# Mutating a minibinder against a gamma-glutamylcyclotransferase family protein

The target was a gamma-glutamylcyclotransferase family protein from Chromadorea.

Target sequence: MARCSETIETAMASKHLVFVYGTLKRNEPNHRVMANEIRGTASFEGTARMTQRYPLIVSTKFNIPFLLKDAGKGELVEGELYTVDDAKLLELDELENHPHFYVRHRETFDLLTDKNNDVVSGQTTAWVYQLPTWTEALLAEGTEPLKCYSSKGSHGREYVERWVCGS

Starting binder sequence: MKEVRVRVLKIETSADLAFVRMEINGKEVGSFFPYPPGAPTASAAFGQKLRLFSFRSEEEKREFVRQVVERVLEELQEVRRQ

Co-folded model of the target and the binder:
């Protein structure tokens, strides 16, 4: 038995719980950012729902999901929880341009299912990236608030991938 | 400090975001940036494009990003004035 408990505990101790609600979810266009291990690790833990209402909209001509930091408005958004290490958290910060565009905050979530898709209960805290300020045009171009994002959802606004070939 | 050559090829604006297609040191790259433009350090999604380039240090990477973002912000501010 390979008992390297110090190594295992160190890896677990350097872990962060992150809630994702948009293109990073399983079966969504940018999930490979969570799945690749080039710069860090992310492990799927299950699904969850925010305990505070926030507007989740799909907006711009690029059909991007935005979770607006406008507490009390919109829906109790559903999404996915991941345990990530420090390197992955830094990668996510860079992707979201934190803190200059999206800003992450700790929020409370109701647990819905675990990694085996079994129904569970309880609450946890996790990081979530939200847009802290926005123009009226973002709202005007956006969908109604959503409970759950899908790139091919009923909103009819398919996610627009840009320059995948040139990346 | 190493000079980064940035040539902006096309800008597409929408609410709160612009997509900027550019050539950086001869390599074509597209990325989203906040719009209207904000502080010079603001950049959306450009971080994921850094894997297309090689850096010898974190300092070199930070300076690369600074020069790209600075040039993009100049271009976006010019677009906004029109």
């Amino acid at each position: 038995m390979a008992r390297c408990s110090e190594t295992i505990e160190t890896a677990m101790a350097s872990k962060h719980l992150v809630f994702v609600y948009g293109t990073l979810k399983r079966n969504e266009p940018n999930h490979r950012v969570m799945a690749n291990e080039i710069r860090g690790t992310a492990s799927f833990e299950g699904t969850a729902r925010m305990t505070q209402r926030y507007p989740l909209i799909v907006s711009t001509k690029f059909n991007i999901p935005f979770l607006l930091k406008d507490a009390g408005k919109g829906e109790l958004v559903e999404g996915e929880l991941y345990t990530v290490d420090d390197a992955k958290l830094l990668e996510l910060d860079e992707l979201e341009n934190h803190p200059h565009f999206y800003v992450r905050h700790r929020e409370t979530f109701d647990l819905l299912t675990d990694k085996n898709n079994d129904v569970v209960s309880g609450q946890t805290t996790a990081w979530v990236y939200q847009l802290p300020t926005w123009t009226e045009a973002l709202l005007a171009e956006g969908t109604e608030p959503l409970k759950c994002y899908s790139s091919k959802g009923s909103h009819g606004r398919e996610y627009v991938e840009r320059w995948v070939c040139g990346s | 400090m190493k000079e980064v050559r940035v040539r902006v090829l096309k800008i597409e604006t929408s609410a709160d975001l612009a997509f900027v297609r550019m050539e950086i040191n001869g390599k074509e790259v597209g990325s989203f940036f906040p719009y209207p433009p904000g502080a010079p350090t603001a950049s959306a999604a450009f971080g994921q494009k850094l894997r297309l380039f090689s850096f010898r240090s974190e300092e070199e990477k930070r300076e690369f990003v600074r020069q790209v973002v600075e040039r993009v912000l100049e271009e976006l501010q010019e677009v906004r004035r029109q």

Every structure and outcome described here was computed, and none was measured in a laboratory.

## Step 1: Phe19 to His

The binder with Phe19 mutated to His looked, in prediction, about as good as the starting design. On the binder's second strand, Phe19 had rested against the target's Phe62, Arg162 and Trp163. Histidine still met Phe62, and it also touched target Cys165 and formed a hydrogen bond to the backbone of Arg162. The polar ring may have recovered through that bond what it gave up in hydrophobic contact. The starting design remained the parent sequence, the best so far and the basis for further mutation.

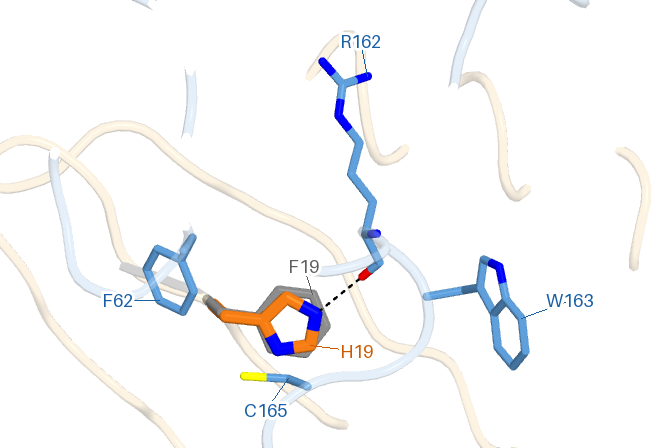
Binder Phe19 (gray) to His (orange), with target Phe62, Arg162, Trp163 and Cys165 in blue. Each close-up shows one of several predicted models, with close polar atoms joined by dashes; a bond that most other predictions lack is treated as absent in the text.

## Step 2: Ala44 to Val

Once Ala44 to Val was in the sequence, predicted affinity was higher. This position on the binder's fourth strand only grazed target Asn97 with either side chain, so its own contacts did not explain the gain. Elsewhere, binder Glu12 acquired a salt bridge to target Lys61, and binder Pro37 settled against target Thr135. Valine favors strand conformations and may have helped by steadying the sheet. Val44 was carried forward.

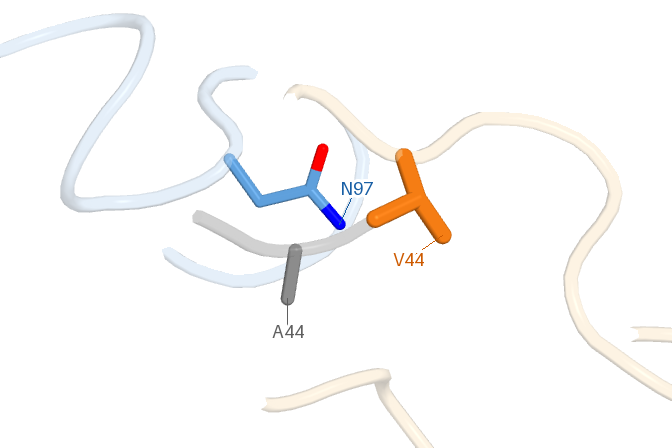
Ala44 to Val beside target Asn97, with the earlier binder superimposed on the new pose.

## Step 3: Pro34 to Gln and Gln48 to Leu

With Pro34 to Gln and Gln48 to Leu, computed binding improved greatly over the parent sequence. Binder residue 34, on the third strand, lay against target Phe101 both before and after. In a binder loop, Gln48 gave up a hydrogen bond to target Glu91, and the leucine found no lasting partner. The whole binder shifted: its Glu12 and Ala15 gained packing against target Lys61 and Glu141, respectively, while its Leu17 moved from target Phe62 and Phe66 to Thr60.

Proline lacks the amide hydrogen used in strand pairing, so its removal may have let the sheet seat better, although neither mutation was tested alone. Both were kept.

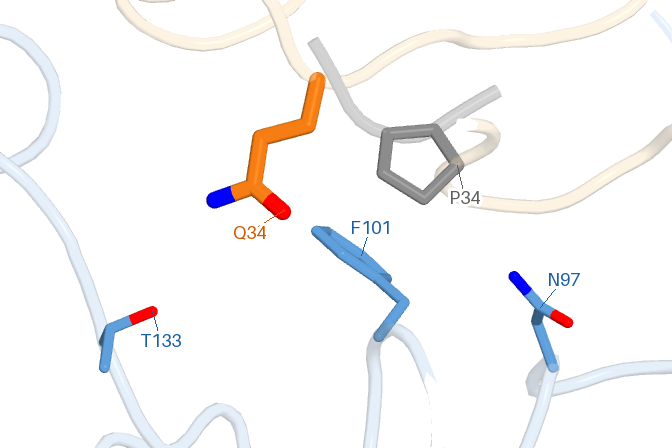
Pro34 to Gln, with target Asn97, Phe101 and Thr133.

## Step 4: Phe19 to Tyr, Ala45 to Ile, Lys49 to Arg and Arg51 to Lys

The combination of Phe19 to Tyr, Ala45 to Ile, Lys49 to Arg and Arg51 to Lys seemed to hurt modelled binding severely. Binder Tyr19 preserved the ring's packing and added a hydrogen bond to the backbone of target Trp163. On the fourth strand, Ile45 still touched target Phe101 but lacked the backbone hydrogen bond that Ala45 had made to target Asn97.

In the following loop, Lys49 had lain against target Trp163 and Ser167, whereas Arg49 met Val164 and Cys165 and approached the like charge of target Arg32. Binder residue 51 lost contact with target Arg39. The missing backbone bond and the new repulsion were plausible causes, but could not be separated. The parent sequence was retained.

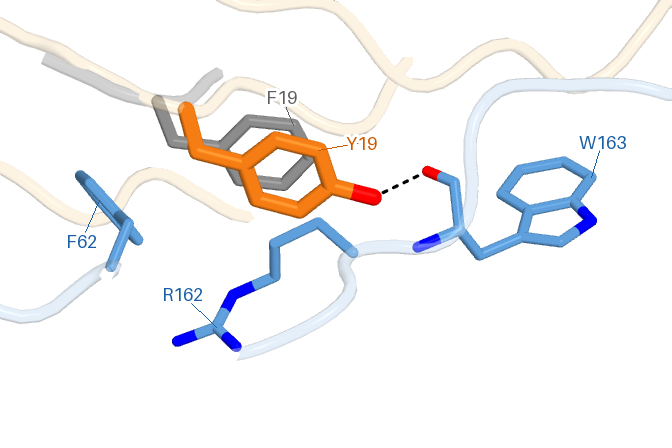
Phe19 to Tyr, with target Phe62, Arg162 and Trp163.

## Step 5: Thr13 to Ile, Ala15 to Gly, Pro40 to Asp and Ala45 to Met

Judged against the parent sequence, the variant carrying Thr13 to Ile, Ala15 to Gly, Pro40 to Asp and Ala45 to Met had a far looser predicted hold. It could not be placed reliably on the target, leaving only the old contacts as evidence. Binder Thr13, on the first strand, had brushed target Lys61, and loop residue Pro40 had no stable partner. The alanines had been more engaged, Ala15 in a loop against target Ala137, Leu138 and Glu141, and Ala45 against target Asn97 and Phe101. Removing one methyl group or enlarging the other could have spoiled a close fit. None of the mutations was kept.

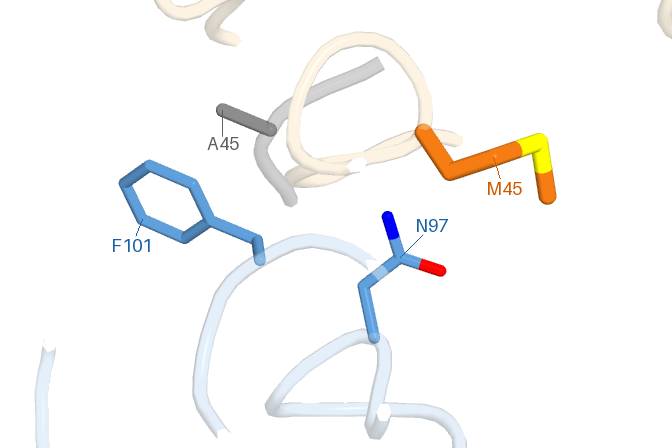
Ala45 to Met near target Asn97 and Phe101, with the variant superimposed on the parent's pose.

## Step 6: Ala15 to Gly, Glu28 to Asp, Ala45 to Glu and Phe46 to Trp

The mutant combining Ala15 to Gly, Glu28 to Asp, Ala45 to Glu and Phe46 to Trp looked like a large setback for predicted binding. No dependable arrangement of the complex emerged. In the parent, Glu28 on the third strand had no persistent target contact, while Phe46 on the fourth lay against target Ile64 and Phe101. Glycine may have loosened the binder's loop, glutamate may have put a charge against Phe101, or tryptophan may have been too bulky. The set was discarded.

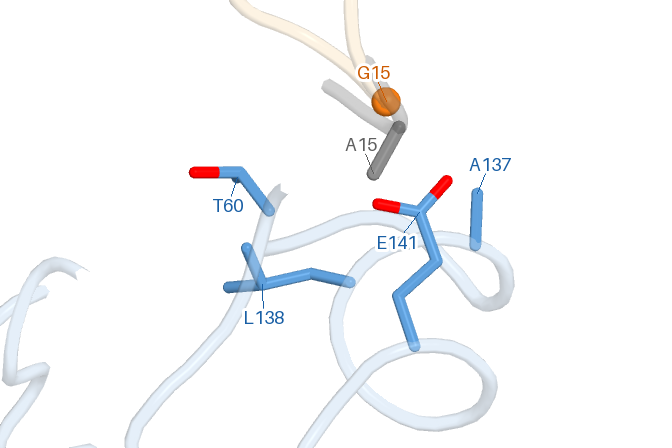
Ala15 to Gly, with target Thr60, Ala137, Leu138 and Glu141.

## Step 7: Glu3 to Asn, Gln34 to Arg, Pro40 to Glu and Arg62 to Glu

Once the binder carried Glu3 to Asn, Gln34 to Arg, Pro40 to Glu and Arg62 to Glu, its expected affinity rose. Its loop positions 3 and 40 and helix position 62 had no regular contact with the target in either form. Arg34 maintained the packing against target Phe101 and added a hydrogen bond to target Thr133. Arginine suits such a site because its long chain can lie along a ring while its tip reaches a hydroxyl group. That bond was the most visible explanation, but the other mutations could also have contributed. All four entered the parent sequence.

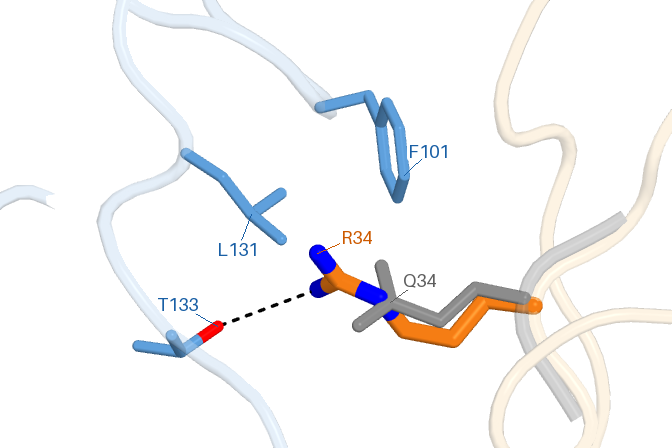
Gln34 to Arg, with target Phe101, Leu131 and Thr133.

## Step 8: Glu12 to Asp and Ser14 to Leu

With Glu12 to Asp and Ser14 to Leu, both on the first strand, computed binding deteriorated sharply, and the binder's placement became uncertain. Glu12 had packed against target Lys61 and Phe62 and formed salt bridges with Lys61 and Arg162. Ser14 had nestled against target Thr60, Lys61 and Phe62, hydrogen bonding to the Lys61 backbone and to Glu141. Aspartate keeps the charge but shortens the reach, and leucine replaces a small hydroxyl-bearing side chain with nonpolar bulk. Either could have broken this network, and neither was kept.

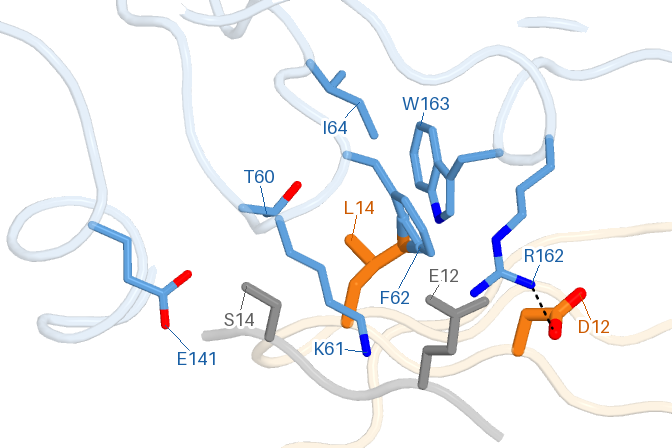
Glu12 to Asp and Ser14 to Leu, with target residues including Thr60, Lys61, Phe62, Glu141 and Arg162.

## Step 9: Phe32 to Met and Phe46 to Met

Together, Phe32 to Met and Phe46 to Met appeared to weaken predicted binding. On the binder's third strand, Phe32 had contacted target Phe62, Ile64 and Arg162, whereas methionine reached Phe62 and Trp163. Binder Met46 held on to target Phe101 but exchanged Ile64 for Tyr102. Both positions thus left Ile64, and binder Glu12 also lost its salt bridge to target Lys61. Flexible chains probably covered this hydrophobic patch less well than flat rings. Both phenylalanines stayed.

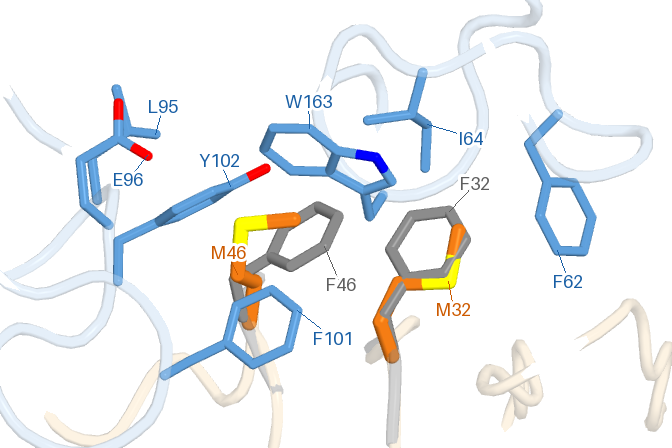
Phe32 to Met and Phe46 to Met, with target residues including Phe62, Ile64, Phe101, Tyr102 and Trp163.

## Step 10: Phe32 to Leu

Compared with the parent sequence, the Phe32 to Leu variant had a looser modelled grip. Leucine touched target Phe62 but no longer Ile64 or Arg162, and binder Glu12 lost both its packing and its salt bridge with target Lys61. This single mutation suggested that hydrophobicity alone was insufficient at position 32, and that the breadth of a ring helped span the site. Leucine was not adopted.

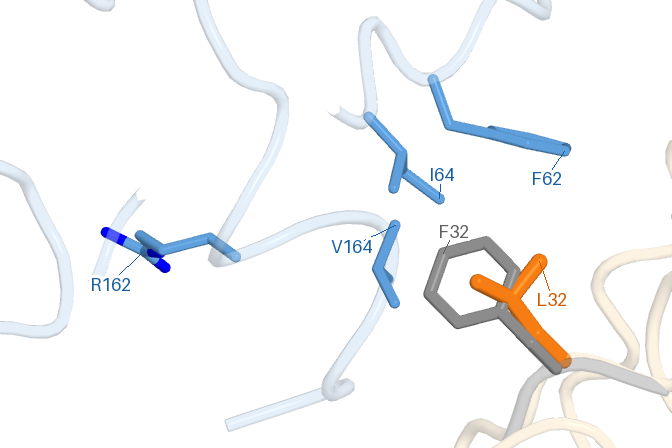
Phe32 to Leu, with target Phe62, Ile64, Arg162 and Val164.

## Step 11: Asn3 to Glu, Arg34 to Pro, Glu40 to Pro and Leu48 to Gln

The mutant with Asn3 to Glu, Arg34 to Pro, Glu40 to Pro and Leu48 to Gln, all returns to starting residues, looked much poorer in prediction. Binder positions 3 and 40 remained unengaged. Pro34 touched target Phe101 but lost the hydrogen bond to Thr133, and Gln48 met target Leu95.

The pose shifted, giving binder Thr13 a backbone hydrogen bond to target Lys61 and bringing binder Val44 against target Glu94 and Asn97. However, binder Glu12 parted from Lys61, and binder Ala15 from target Glu141. This partly mirrored step 3 and suggested that Pro34, Gln48 or both favored an inferior seating. The reversions were dropped.

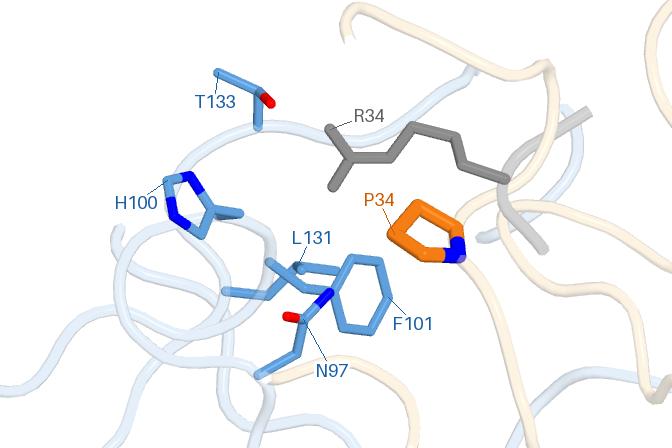
Arg34 to Pro, with target Asn97, His100, Phe101, Leu131 and Thr133.

## Step 12: Leu17 to Gly, Arg21 to Gln, Ala45 to Glu and Leu52 to Tyr

After Leu17 to Gly, Arg21 to Gln, Ala45 to Glu and Leu52 to Tyr were introduced, predicted affinity was far lower, with no trustworthy pose. On the binder's second strand, Leu17 had covered target Thr60, Phe62 and Phe101, while Arg21 had only skimmed target Trp163. Loop residue Leu52 had rested on target Gly166. Glycine probably left a hydrophobic gap, and Glu45 again risked placing a charge beside Phe101, though no single cause was isolated. The parent sequence stood.

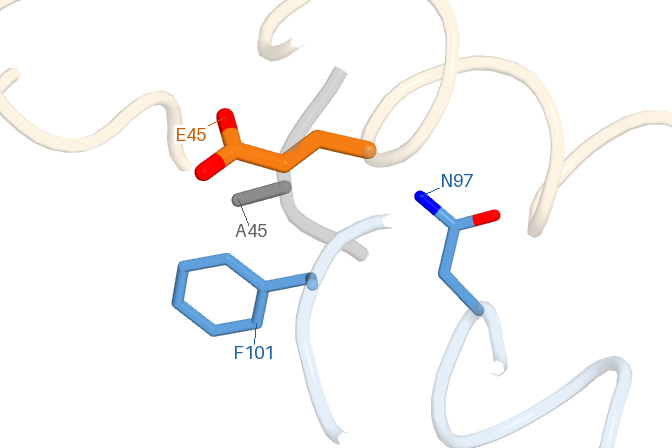
Ala45 to Glu near target Asn97 and Phe101, with the variant overlaid on the parent's pose.

## Step 13: Glu12 to Arg

With Glu12 to Arg, computed binding fell far below that of the parent sequence, and the complex could not be modelled with confidence. The binder's carboxylate had bridged target Lys61 and Arg162, so arginine presumably turned attraction into repulsion. Made alone, this mutation gave direct evidence that position 12 mattered. Glu12 was retained.

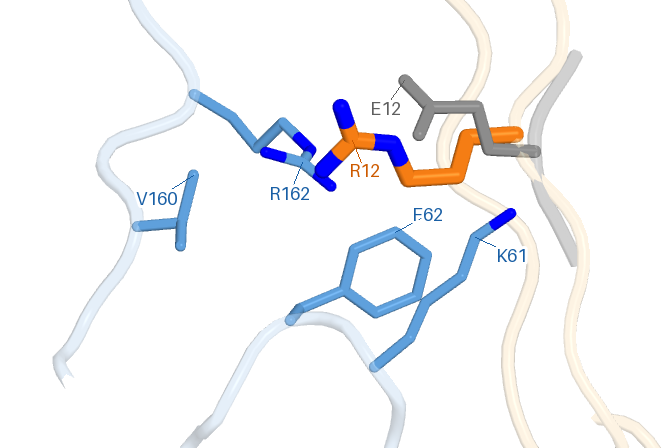
Glu12 to Arg near target Lys61, Phe62, Val160 and Arg162, with the variant superimposed on the parent's pose.

## Step 14: Glu28 to Lys, Phe32 to Trp, Arg34 to Met and Ala45 to Tyr

Taken together, Glu28 to Lys, Phe32 to Trp, Arg34 to Met and Ala45 to Tyr seemed to harm predicted binding greatly. Binder residue 28 stayed marginal, brushing target Val164 instead of Cys165, and Trp32 kept the partners of Phe32. Met34 lost the hydrogen bond to target Thr133. Tyr45 gained packing and hydrogen bonds with target Leu95 and Glu96, but forfeited the backbone bond to Asn97.

Although binder Arg51 gained a salt bridge to target Glu91, binder Glu12, Pro37 and Phe46 lost packing against target Lys61, Ala137 and Ile64, respectively. The new contacts apparently did not compensate for those displaced, and the variant was set aside.

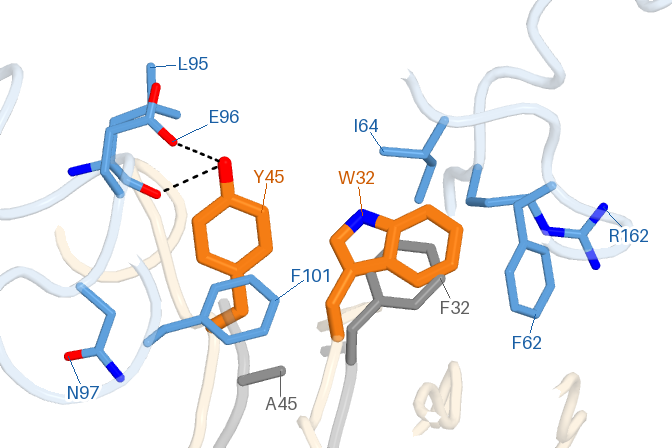
Ala45 to Tyr and Phe32 to Trp, with target Phe62, Ile64, Leu95, Glu96, Asn97, Phe101 and Arg162.

## Step 15: Leu52 to Asn

Against the parent sequence, the Leu52 to Asn variant's predicted hold was neither appreciably firmer nor looser. Leucine in this binder loop had touched target Gly166, whereas asparagine made no lasting contact. That packing near the end of the target chain probably contributed little. Leu52 remained.

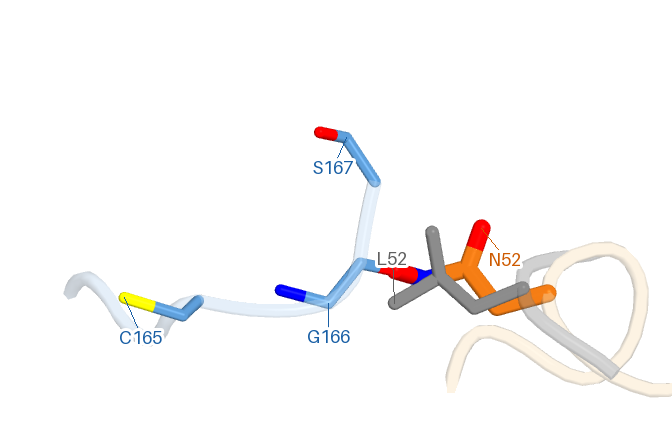
Leu52 to Asn, with target Cys165, Gly166 and Ser167.

## Step 16: Gly30 to Val

The Gly30 to Val mutant looked essentially neutral for computed binding. On the binder's third strand, glycine had scarcely reached target Val164, and valine only grazed target Arg162 and Trp163. The position seemed to have room for a side chain but little to offer it. The parent sequence was unchanged.

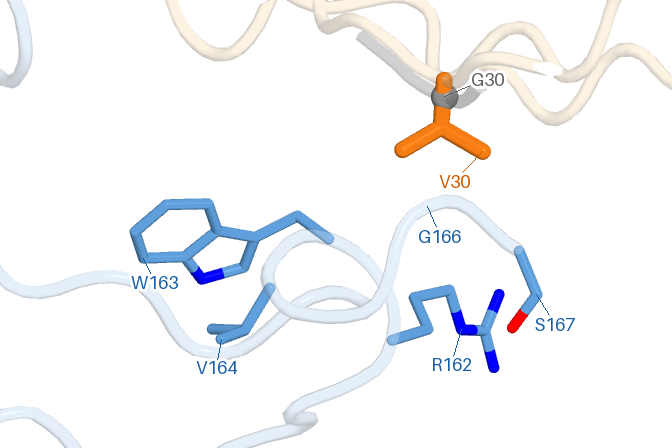
Gly30 to Val, with target Arg162, Trp163, Val164, Gly166 and Ser167.

## The resulting design

The best design arose in step 7 and was predicted to bind far better than the starting one, with a confidently modelled interface. It carried Glu3 to Asn, Pro34 to Arg, Pro40 to Glu, Ala44 to Val, Gln48 to Leu and Arg62 to Glu.

Final binder sequence: MKNVRVRVLKIETSADLAFVRMEINGKEVGSFFRYPPGAETASVAFGLKLRLFSFRSEEEKEEFVRQVVERVLEELQEVRRQ

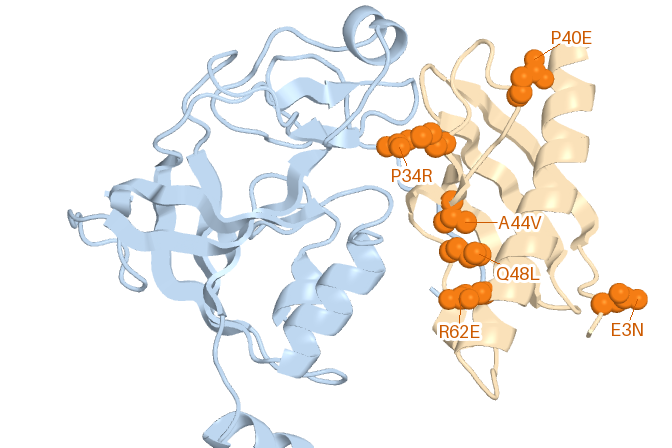
The final complex, with the target in pale blue, the binder in pale orange and side chains that differ from the start as orange spheres.

## What this target wants from a binder

The predictions favored hydrophobic cover for the target's Phe62, Ile64 and Phe101, supplied by binder Leu17, Phe32 and Phe46. The case for an aromatic ring was clearest at position 32, while position 19 accepted histidine as well as phenylalanine. Around this patch they favored binder Glu12 between target Lys61 and Arg162, and the small Ser14 and Ala15 near target Glu141. Binder Asp16 bonded to target Thr135 but was never varied.

Valine was preferred to alanine at binder position 44, where it joined Ala45 in backbone hydrogen bonding to target Asn97 in the final model. Arg34, which reached target Thr133, and Leu48 belonged to favorable combinations.

The predictions argued against a positive charge at binder position 12 and nonaromatic replacements at 32. Larger residues at 45, glycine at 15 or 17, and proline at 34 also fared poorly, though always alongside other mutations. Binder positions 30 and 52 tolerated the substitutions tried.